Antibody side-chain swaps against a PhnB-like protein

The site on this PhnB-like domain-containing protein from Pseudomonadaceae posed a mixed chemical problem: aromatic rings, methionines and prolines lay among polar groups and an acidic tail, mostly in loops. A binder had to cover nonpolar surface without stranding polar atoms away from water. All structures and outcomes here came from computed predictions, not from binding measurements.

Target: MTQASTPKIPASLAIYLTFDGHCREALQFYAQELGGTLGTIHSHRDAPEGTGVPEAWLDKVLHGEVTIADRVLMGSDAPPGAYQPPQGVFVQMYYDDLLKAEQAYNRLSDGGVTRMPFGPCFWAQGFGMLTDRFGVGWIITSCFIEQDDWQ

Starting antibody Fv: VH: QVQLQQSGPRLVRPSQTLSLTCAISGDSIKRRRKEWSWIRQSPSRGLEWLGRTFRTTKWVNYYAVSVKSRITVNPDTSRNQFTLQLNSVTPEDTALYYCARLTYVSKFIAYFDYWGQGTLVTVSS VL: QSALTQPASVSGSPGQSITISCTGTSSDVDFYFSVSWYQQHPDKAPKVLLYDVSKRASGVSSRFSGSKSGNTASLTISGLQAEDQADYHCSSLAPNRGSVFGGGTKLTVL

Numbering ran sequentially along each chain, and residues without a heavy-chain or light-chain label belong to the target. Each round began from the best design so far, called the working design.

Round 1, heavy-chain p.Arg32Ile/p.Thr57Gln, was predicted to be neutral. The arginine had rested against Asp149 and Trp150, whereas isoleucine only grazed Gln147. The new glutamine turned a marginal contact with Gln125 into a hydrogen bond. Loss and gain may have cancelled, and the starting antibody remained the working design.

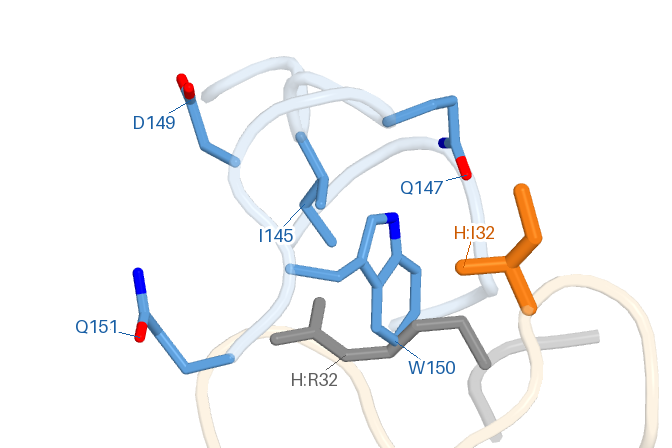
Heavy-chain p.Arg32Ile, with the old side chain gray, the new one orange, and target residues including Gln147, Asp149 and Trp150 blue. Dashes in these pictures mark polar contacts in a single prediction; only those that persist from model to model count as bonds in the text.

Round 2 paired heavy-chain p.Lys107Pro with light-chain p.Pro95Asn, and the modelled interface deteriorated. Proline lay against Trp123 as lysine had, while light-chain position 95 still only brushed the stretch around Met116. The contacts did not explain the decline, although adding a proline to one CDR3 loop and removing one from the other could have altered their flexibility. Neither swap was kept.

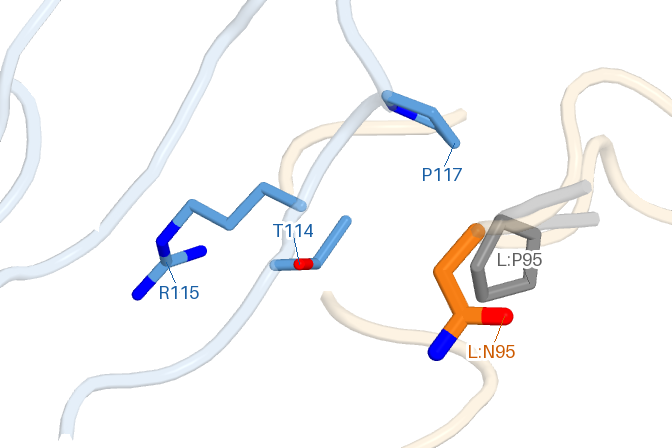
Light-chain p.Pro95Asn beside Thr114, Arg115 and Pro117.

In round 3, heavy-chain p.Arg33Phe/p.Phe108Ile with light-chain p.Tyr32Asp was predicted to be severely damaging and was discarded. No reliable pose emerged. Previously, heavy-chain Arg33 had contacted Phe122 and Trp150, heavy-chain Phe108 had covered Met116, Phe127 and Met129, and light-chain Tyr32 had met Arg115 and Met129. Stripping rings from the methionine patch while adding a carboxylate was a plausible cause, but no swap could be singled out.

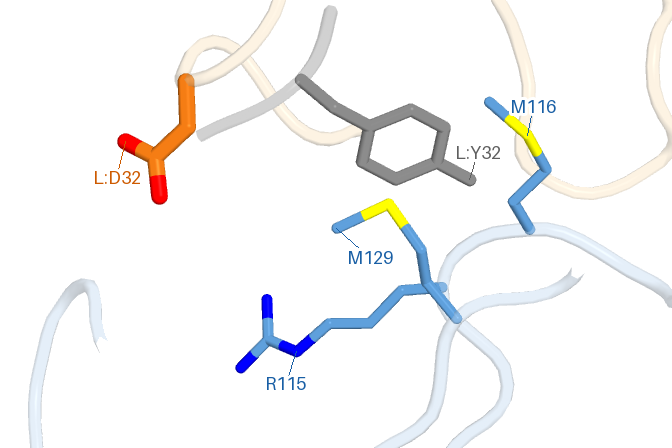
Light-chain p.Tyr32Asp laid onto the earlier design's pose, near Arg115, Met116 and Met129.

Round 4 combined heavy-chain p.Thr57Leu/p.Lys107Pro with light-chain p.Pro95Asn and was predicted to be deleterious. Leucine reached Gln125 more fully than threonine had, while the other positions behaved much as in round 2. The added packing did not rescue that pair, and the set was dropped.

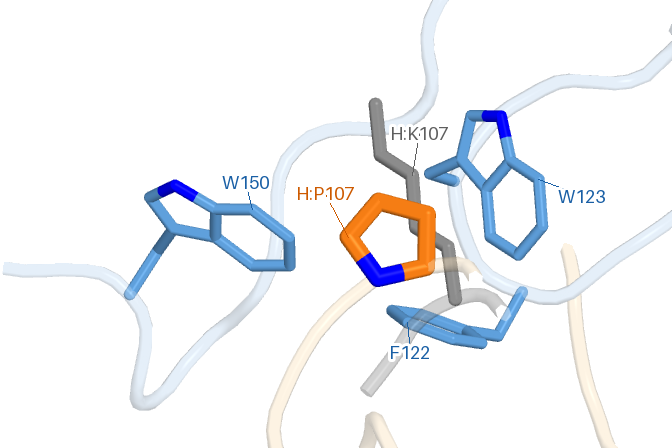
Heavy-chain p.Lys107Pro with Phe122, Trp123 and Trp150.

With heavy-chain p.Phe54Asp/p.Tyr104Ile in round 5, the modelled interface deteriorated sharply. The phenylalanine had sat against Pro120 and Cys121, and the tyrosine against Phe122. The variant could not be placed with confidence and was set aside. A small charged group and a branched aliphatic one may together have been poor substitutes for broad rings on this nonpolar loop.

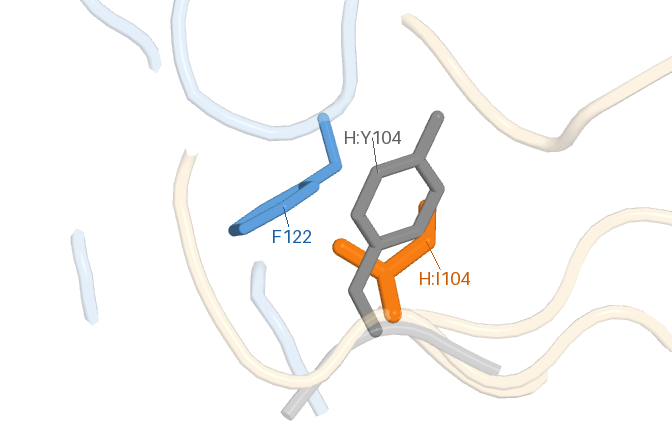
Heavy-chain p.Tyr104Ile laid onto the earlier design's pose, beside Phe122.

Round 6, heavy-chain p.Lys107Arg with light-chain p.Ala94Val/p.Pro95Val, was predicted to be beneficial. Arginine kept the contact with Trp123. Light-chain Val95 settled against Met116 and Trp123, where proline had only skimmed the surface, and light-chain Val94 came within grazing distance of Arg115 and Pro117.

The pose also shifted. Heavy-chain Arg32 left Asp149 and Trp150 for a salt bridge with Asp148 and a hydrogen bond to the Glu146 backbone. Light-chain Asn96 gained a hydrogen bond to the Pro117 backbone, while light-chain Arg97 lost Met116. Better nonpolar coverage and the new polar contacts could both have contributed. All three swaps entered the working design.

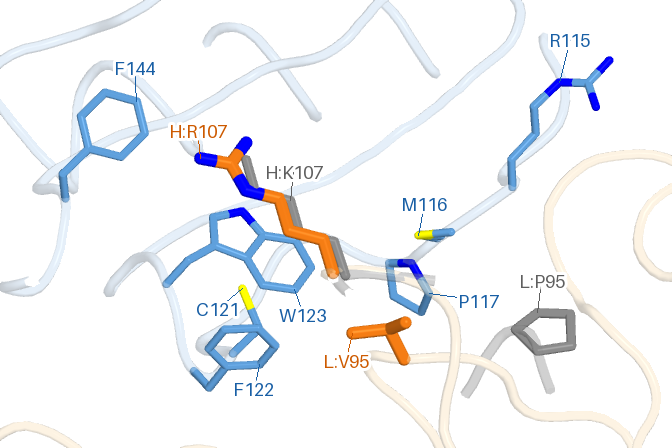
Heavy-chain p.Lys107Arg and light-chain p.Pro95Val around Met116, Pro117, Phe122 and Trp123.

Round 7 introduced heavy-chain p.Arg33Gly with light-chain p.Tyr32Arg/p.Asn96His, a set predicted to be strongly deleterious. Glycine gave up Trp150 and most of the contact with Phe122, and the light-chain arginine failed to take over tyrosine's place on Met116 and Met129. Histidine still bonded to the target backbone, exchanging Gly119 for Pro120. Although light-chain Phe31 picked up both methionines, lost packing elsewhere probably mattered. Nothing was carried forward.

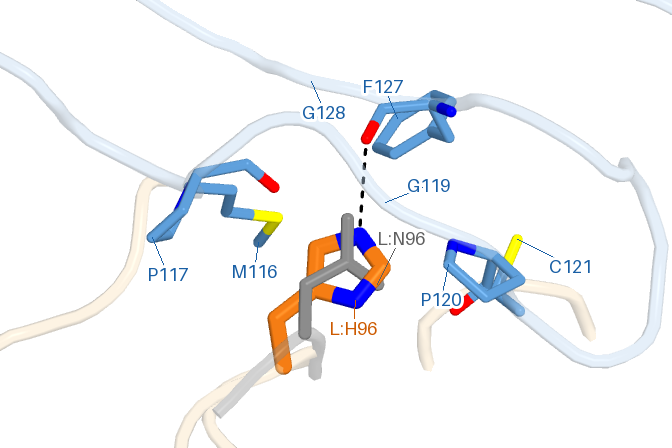
Light-chain p.Asn96His among Pro117, Gly119, Pro120, Cys121 and Phe127.

Heavy-chain p.Arg32Ser/p.Thr56Asn/p.Arg107Pro, in round 8, was predicted to be damaging and was not retained. Serine lost the Asp148 salt bridge and the Glu146 bond, instead touching Trp150 and bonding to the Gln151 backbone. Asparagine kept Ile145 and added a bond to the Cys121 backbone, heavy-chain Thr57 bonded to Gln125, and proline stayed on Trp123. The new hydrogen bonds apparently could not offset the lost charge pair, the proline's constraint, or both.

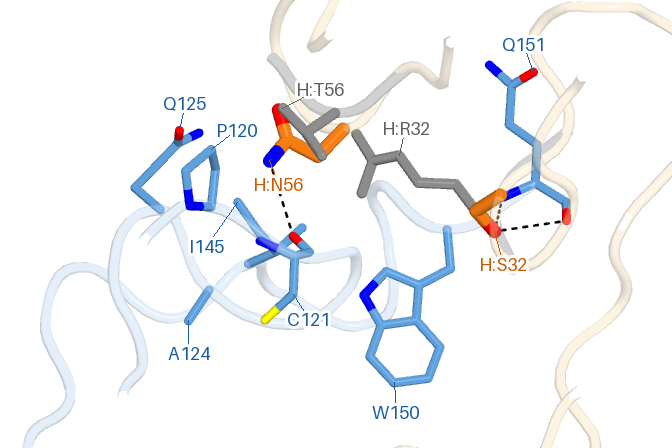
Heavy-chain p.Arg32Ser/p.Thr56Asn with Cys121, Ile145, Trp150 and Gln151.

In round 9, after light-chain p.Tyr32Phe/p.Leu93Phe, the modelled interface improved. Light-chain Phe32 covered Met116 and Met129 as tyrosine had, and light-chain position 93 made no stable target contact before or after. Light-chain Arg97 gained a hydrogen bond to the Thr114 backbone. Removing a hydroxyl may have suited the methionines, or the larger residue in CDR-L3 may have adjusted that loop indirectly. Both swaps were adopted.

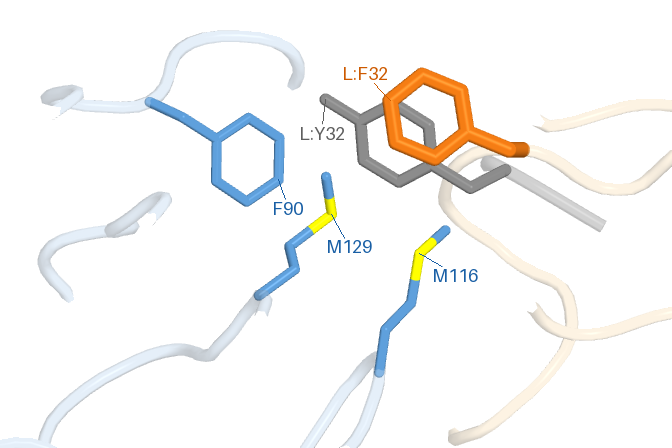
Light-chain p.Tyr32Phe beside Phe90, Met116 and Met129.

Round 10, heavy-chain p.Ser106Gly with light-chain p.Phe32Arg, was predicted to be tolerated, without a gain. Glycine, like serine, scarcely reached Phe122. Arginine lost both methionine contacts, but neighbouring light-chain Phe31 took up Met116 and may have compensated. This suggested that the same arginine did not by itself explain round 7. The working design stayed unchanged.

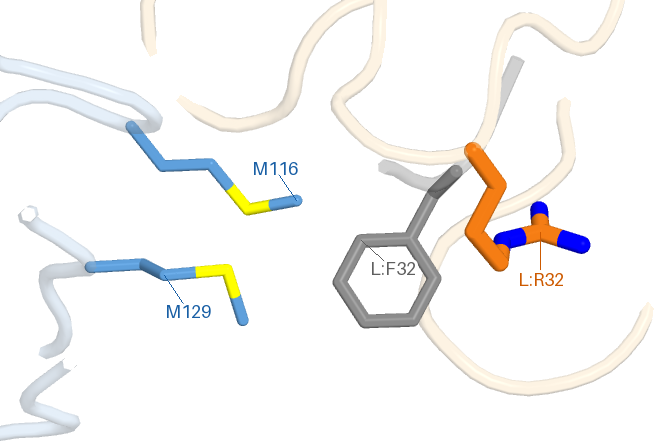
Light-chain p.Phe32Arg with Met116 and Met129.

For round 11, heavy-chain p.Val60Tyr with light-chain p.Asn96Tyr was predicted to be deleterious. The heavy-chain tyrosine simply kept valine's contact with Pro120. The light-chain tyrosine lost steady contact altogether, forfeiting asparagine's hydrogen bonds to the backbone of Pro117, Gly119 and Phe127. Despite some new packing elsewhere, light-chain Val95 left Met116 and Trp123, and light-chain Phe32 left Met116. The ring was probably too bulky for a niche that suited a small amide. Both swaps were dropped.

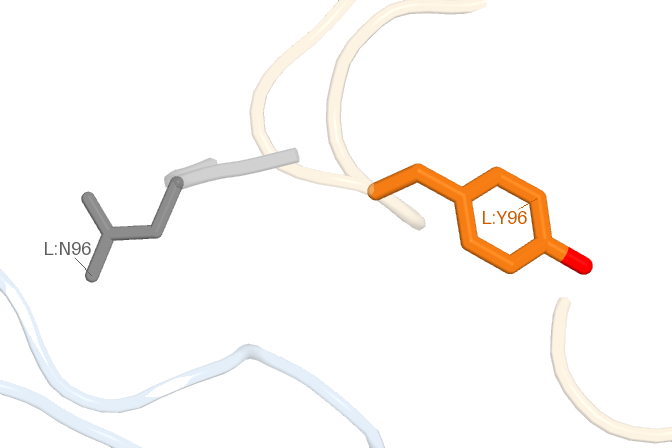
Light-chain p.Asn96Tyr, with the old binder laid onto the new pose and no target residue close enough to draw.

Round 12 brought together heavy-chain p.Arg107Pro and light-chain p.Val95Asn, and the modelled interface deteriorated greatly. Both new residues retained their predecessors' partners, and proline added Phe122. Met116 lost light-chain Phe32 but gained light-chain Asn96. These modest changes did not account for so large a decline. A polar amide against Met116 and Trp123, alongside a constrained CDR-H3, was a possible reason. The pair was rejected.

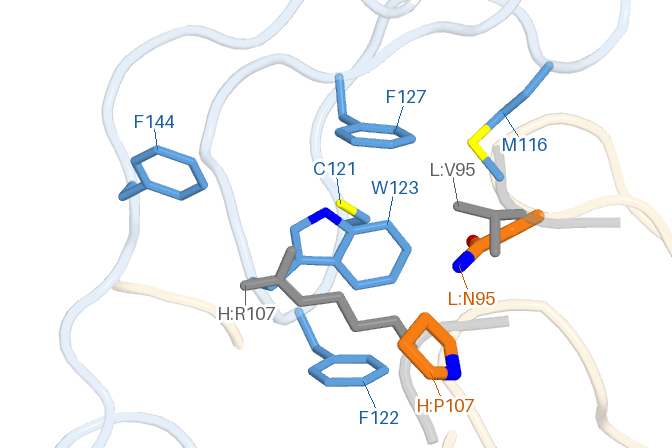
Light-chain p.Val95Asn and heavy-chain p.Arg107Pro near Met116, Phe122, Trp123 and Phe127.

In round 13, heavy-chain p.Arg107Gln with light-chain p.Ser27Thr/p.Phe32Trp was predicted to be neutral. Glutamine still lay against Trp123, hinting that positive charge was dispensable there. Threonine lost serine's backbone hydrogen bond with Arg115, and tryptophan kept Met129 while trading Met116 for Phe90. The working design was left as it stood.

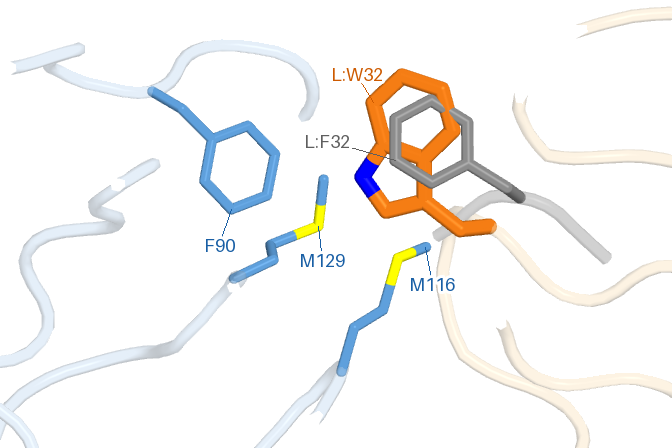
Light-chain p.Phe32Trp beside Phe90, Met116 and Met129.

Round 14, heavy-chain p.Tyr104Glu with light-chain p.Asn96Leu, was predicted to be highly damaging. The variant had no dependable pose and was discarded. Glutamate put a charge where a ring had met Phe122, and leucine, though close to asparagine in size, had no side-chain groups for bonding to the target backbone. Either change could have been responsible.

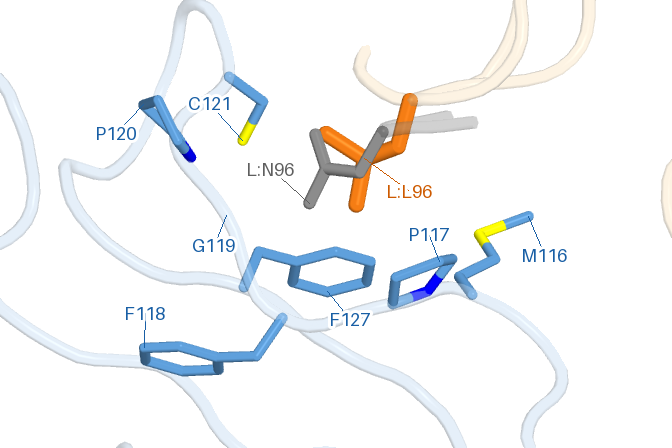
Light-chain p.Asn96Leu with Pro117, Phe118, Gly119 and Phe127.

Under heavy-chain p.Arg32Lys/p.Tyr104Glu and light-chain p.Val94Leu in round 15, the modelled interface deteriorated steeply. The arginine had by then been lying along Asp149, Trp150 and Gln151, and lysine held none of them despite its matching charge. Glutamate still touched Phe122, though presumably less favorably than a ring. Leucine remained peripheral, while adjacent light-chain Asn96 lost its packing against Pro117 and Gly119. None of the swaps was kept.

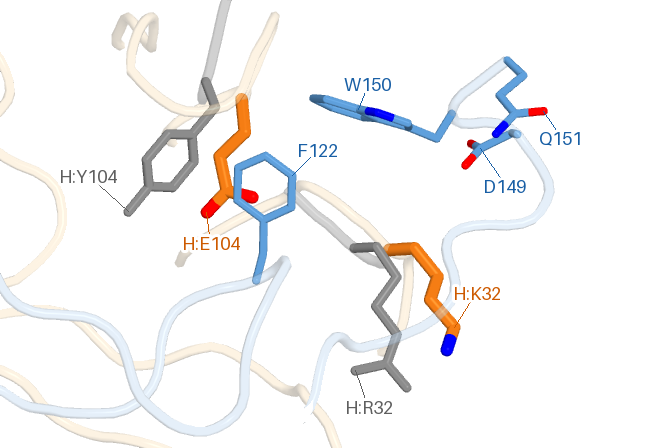
Heavy-chain p.Arg32Lys/p.Tyr104Glu with Phe122, Asp149, Trp150 and Gln151.

Round 16, heavy-chain p.Arg55Tyr/p.Thr57Val, was predicted to be advantageous. Valine, shaped like threonine but with a methyl in place of the hydroxyl, fitted against Gln125 and Ile145, where threonine had only brushed Gln125. Heavy-chain position 55 had no steady target contact in either form, though an indirect contribution remained possible. Heavy-chain Thr56 gained Phe122, and light-chain Phe32 exchanged Met116 for Phe90. Closer packing by CDR-H2 seemed the likeliest explanation, and both swaps were kept.

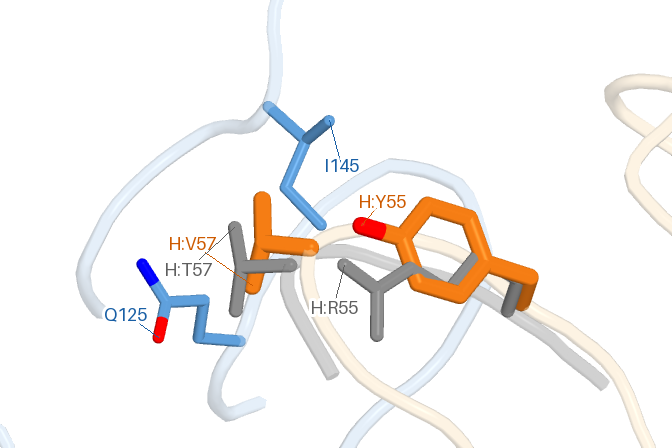
Heavy-chain p.Arg55Tyr/p.Thr57Val with Gln125 and Ile145.

The best design overall carried heavy-chain p.Arg55Tyr/p.Thr57Val/p.Lys107Arg and light-chain p.Tyr32Phe/p.Leu93Phe/p.Ala94Val/p.Pro95Val. Its interface was modelled with confidence and was predicted to be far better than the starting one.

Final antibody Fv: VH: QVQLQQSGPRLVRPSQTLSLTCAISGDSIKRRRKEWSWIRQSPSRGLEWLGRTFYTVKWVNYYAVSVKSRITVNPDTSRNQFTLQLNSVTPEDTALYYCARLTYVSRFIAYFDYWGQGTLVTVSS VL: QSALTQPASVSGSPGQSITISCTGTSSDVDFFFSVSWYQQHPDKAPKVLLYDVSKRASGVSSRFSGSKSGNTASLTISGLQAEDQADYHCSSFVVNRGSVFGGGTKLTVL

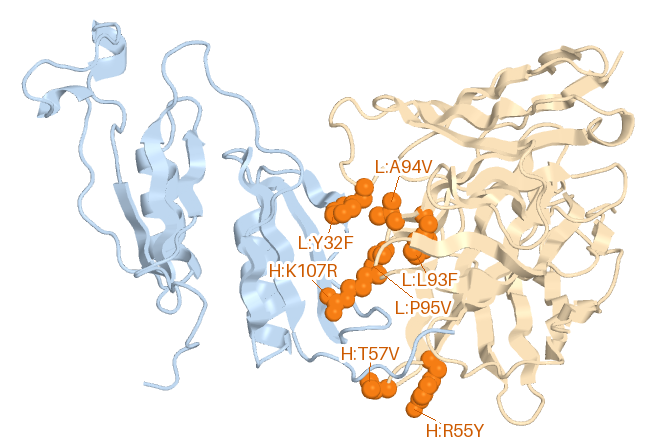
The whole final complex, with the target pale blue, the binder pale orange and side chains that differ from the start as orange spheres.

Taken together, the predictions favored nonpolar cover over the target's rings and methionines, although every round changed several residues and individual roles remained inferences. Heavy-chain Phe108 spanned Met116, Trp123, Phe127 and Met129, joined by a compact hydrophobic residue at light-chain 95. An aromatic ring at heavy-chain 104 and the long side chain of heavy-chain Arg33 covered Phe122 and Trp150, while valine at heavy-chain 57 reached Gln125 and Ile145. Light-chain 32 was more permissive: phenylalanine was retained, but tryptophan and arginine each appeared in neutral variants.

The favored polar contacts were a small amide at light-chain 96, bonding to the backbone of Pro117, Gly119 and Phe127, and arginine at heavy-chain 32 near the acidic tail, though one neutral variant did without that arginine. Heavy-chain 107 accepted long, flexible side chains against Trp123. The predictions disfavored combinations that put proline there, placed asparagine at light-chain 95, or replaced heavy-chain Arg33, heavy-chain Tyr104 or light-chain Asn96.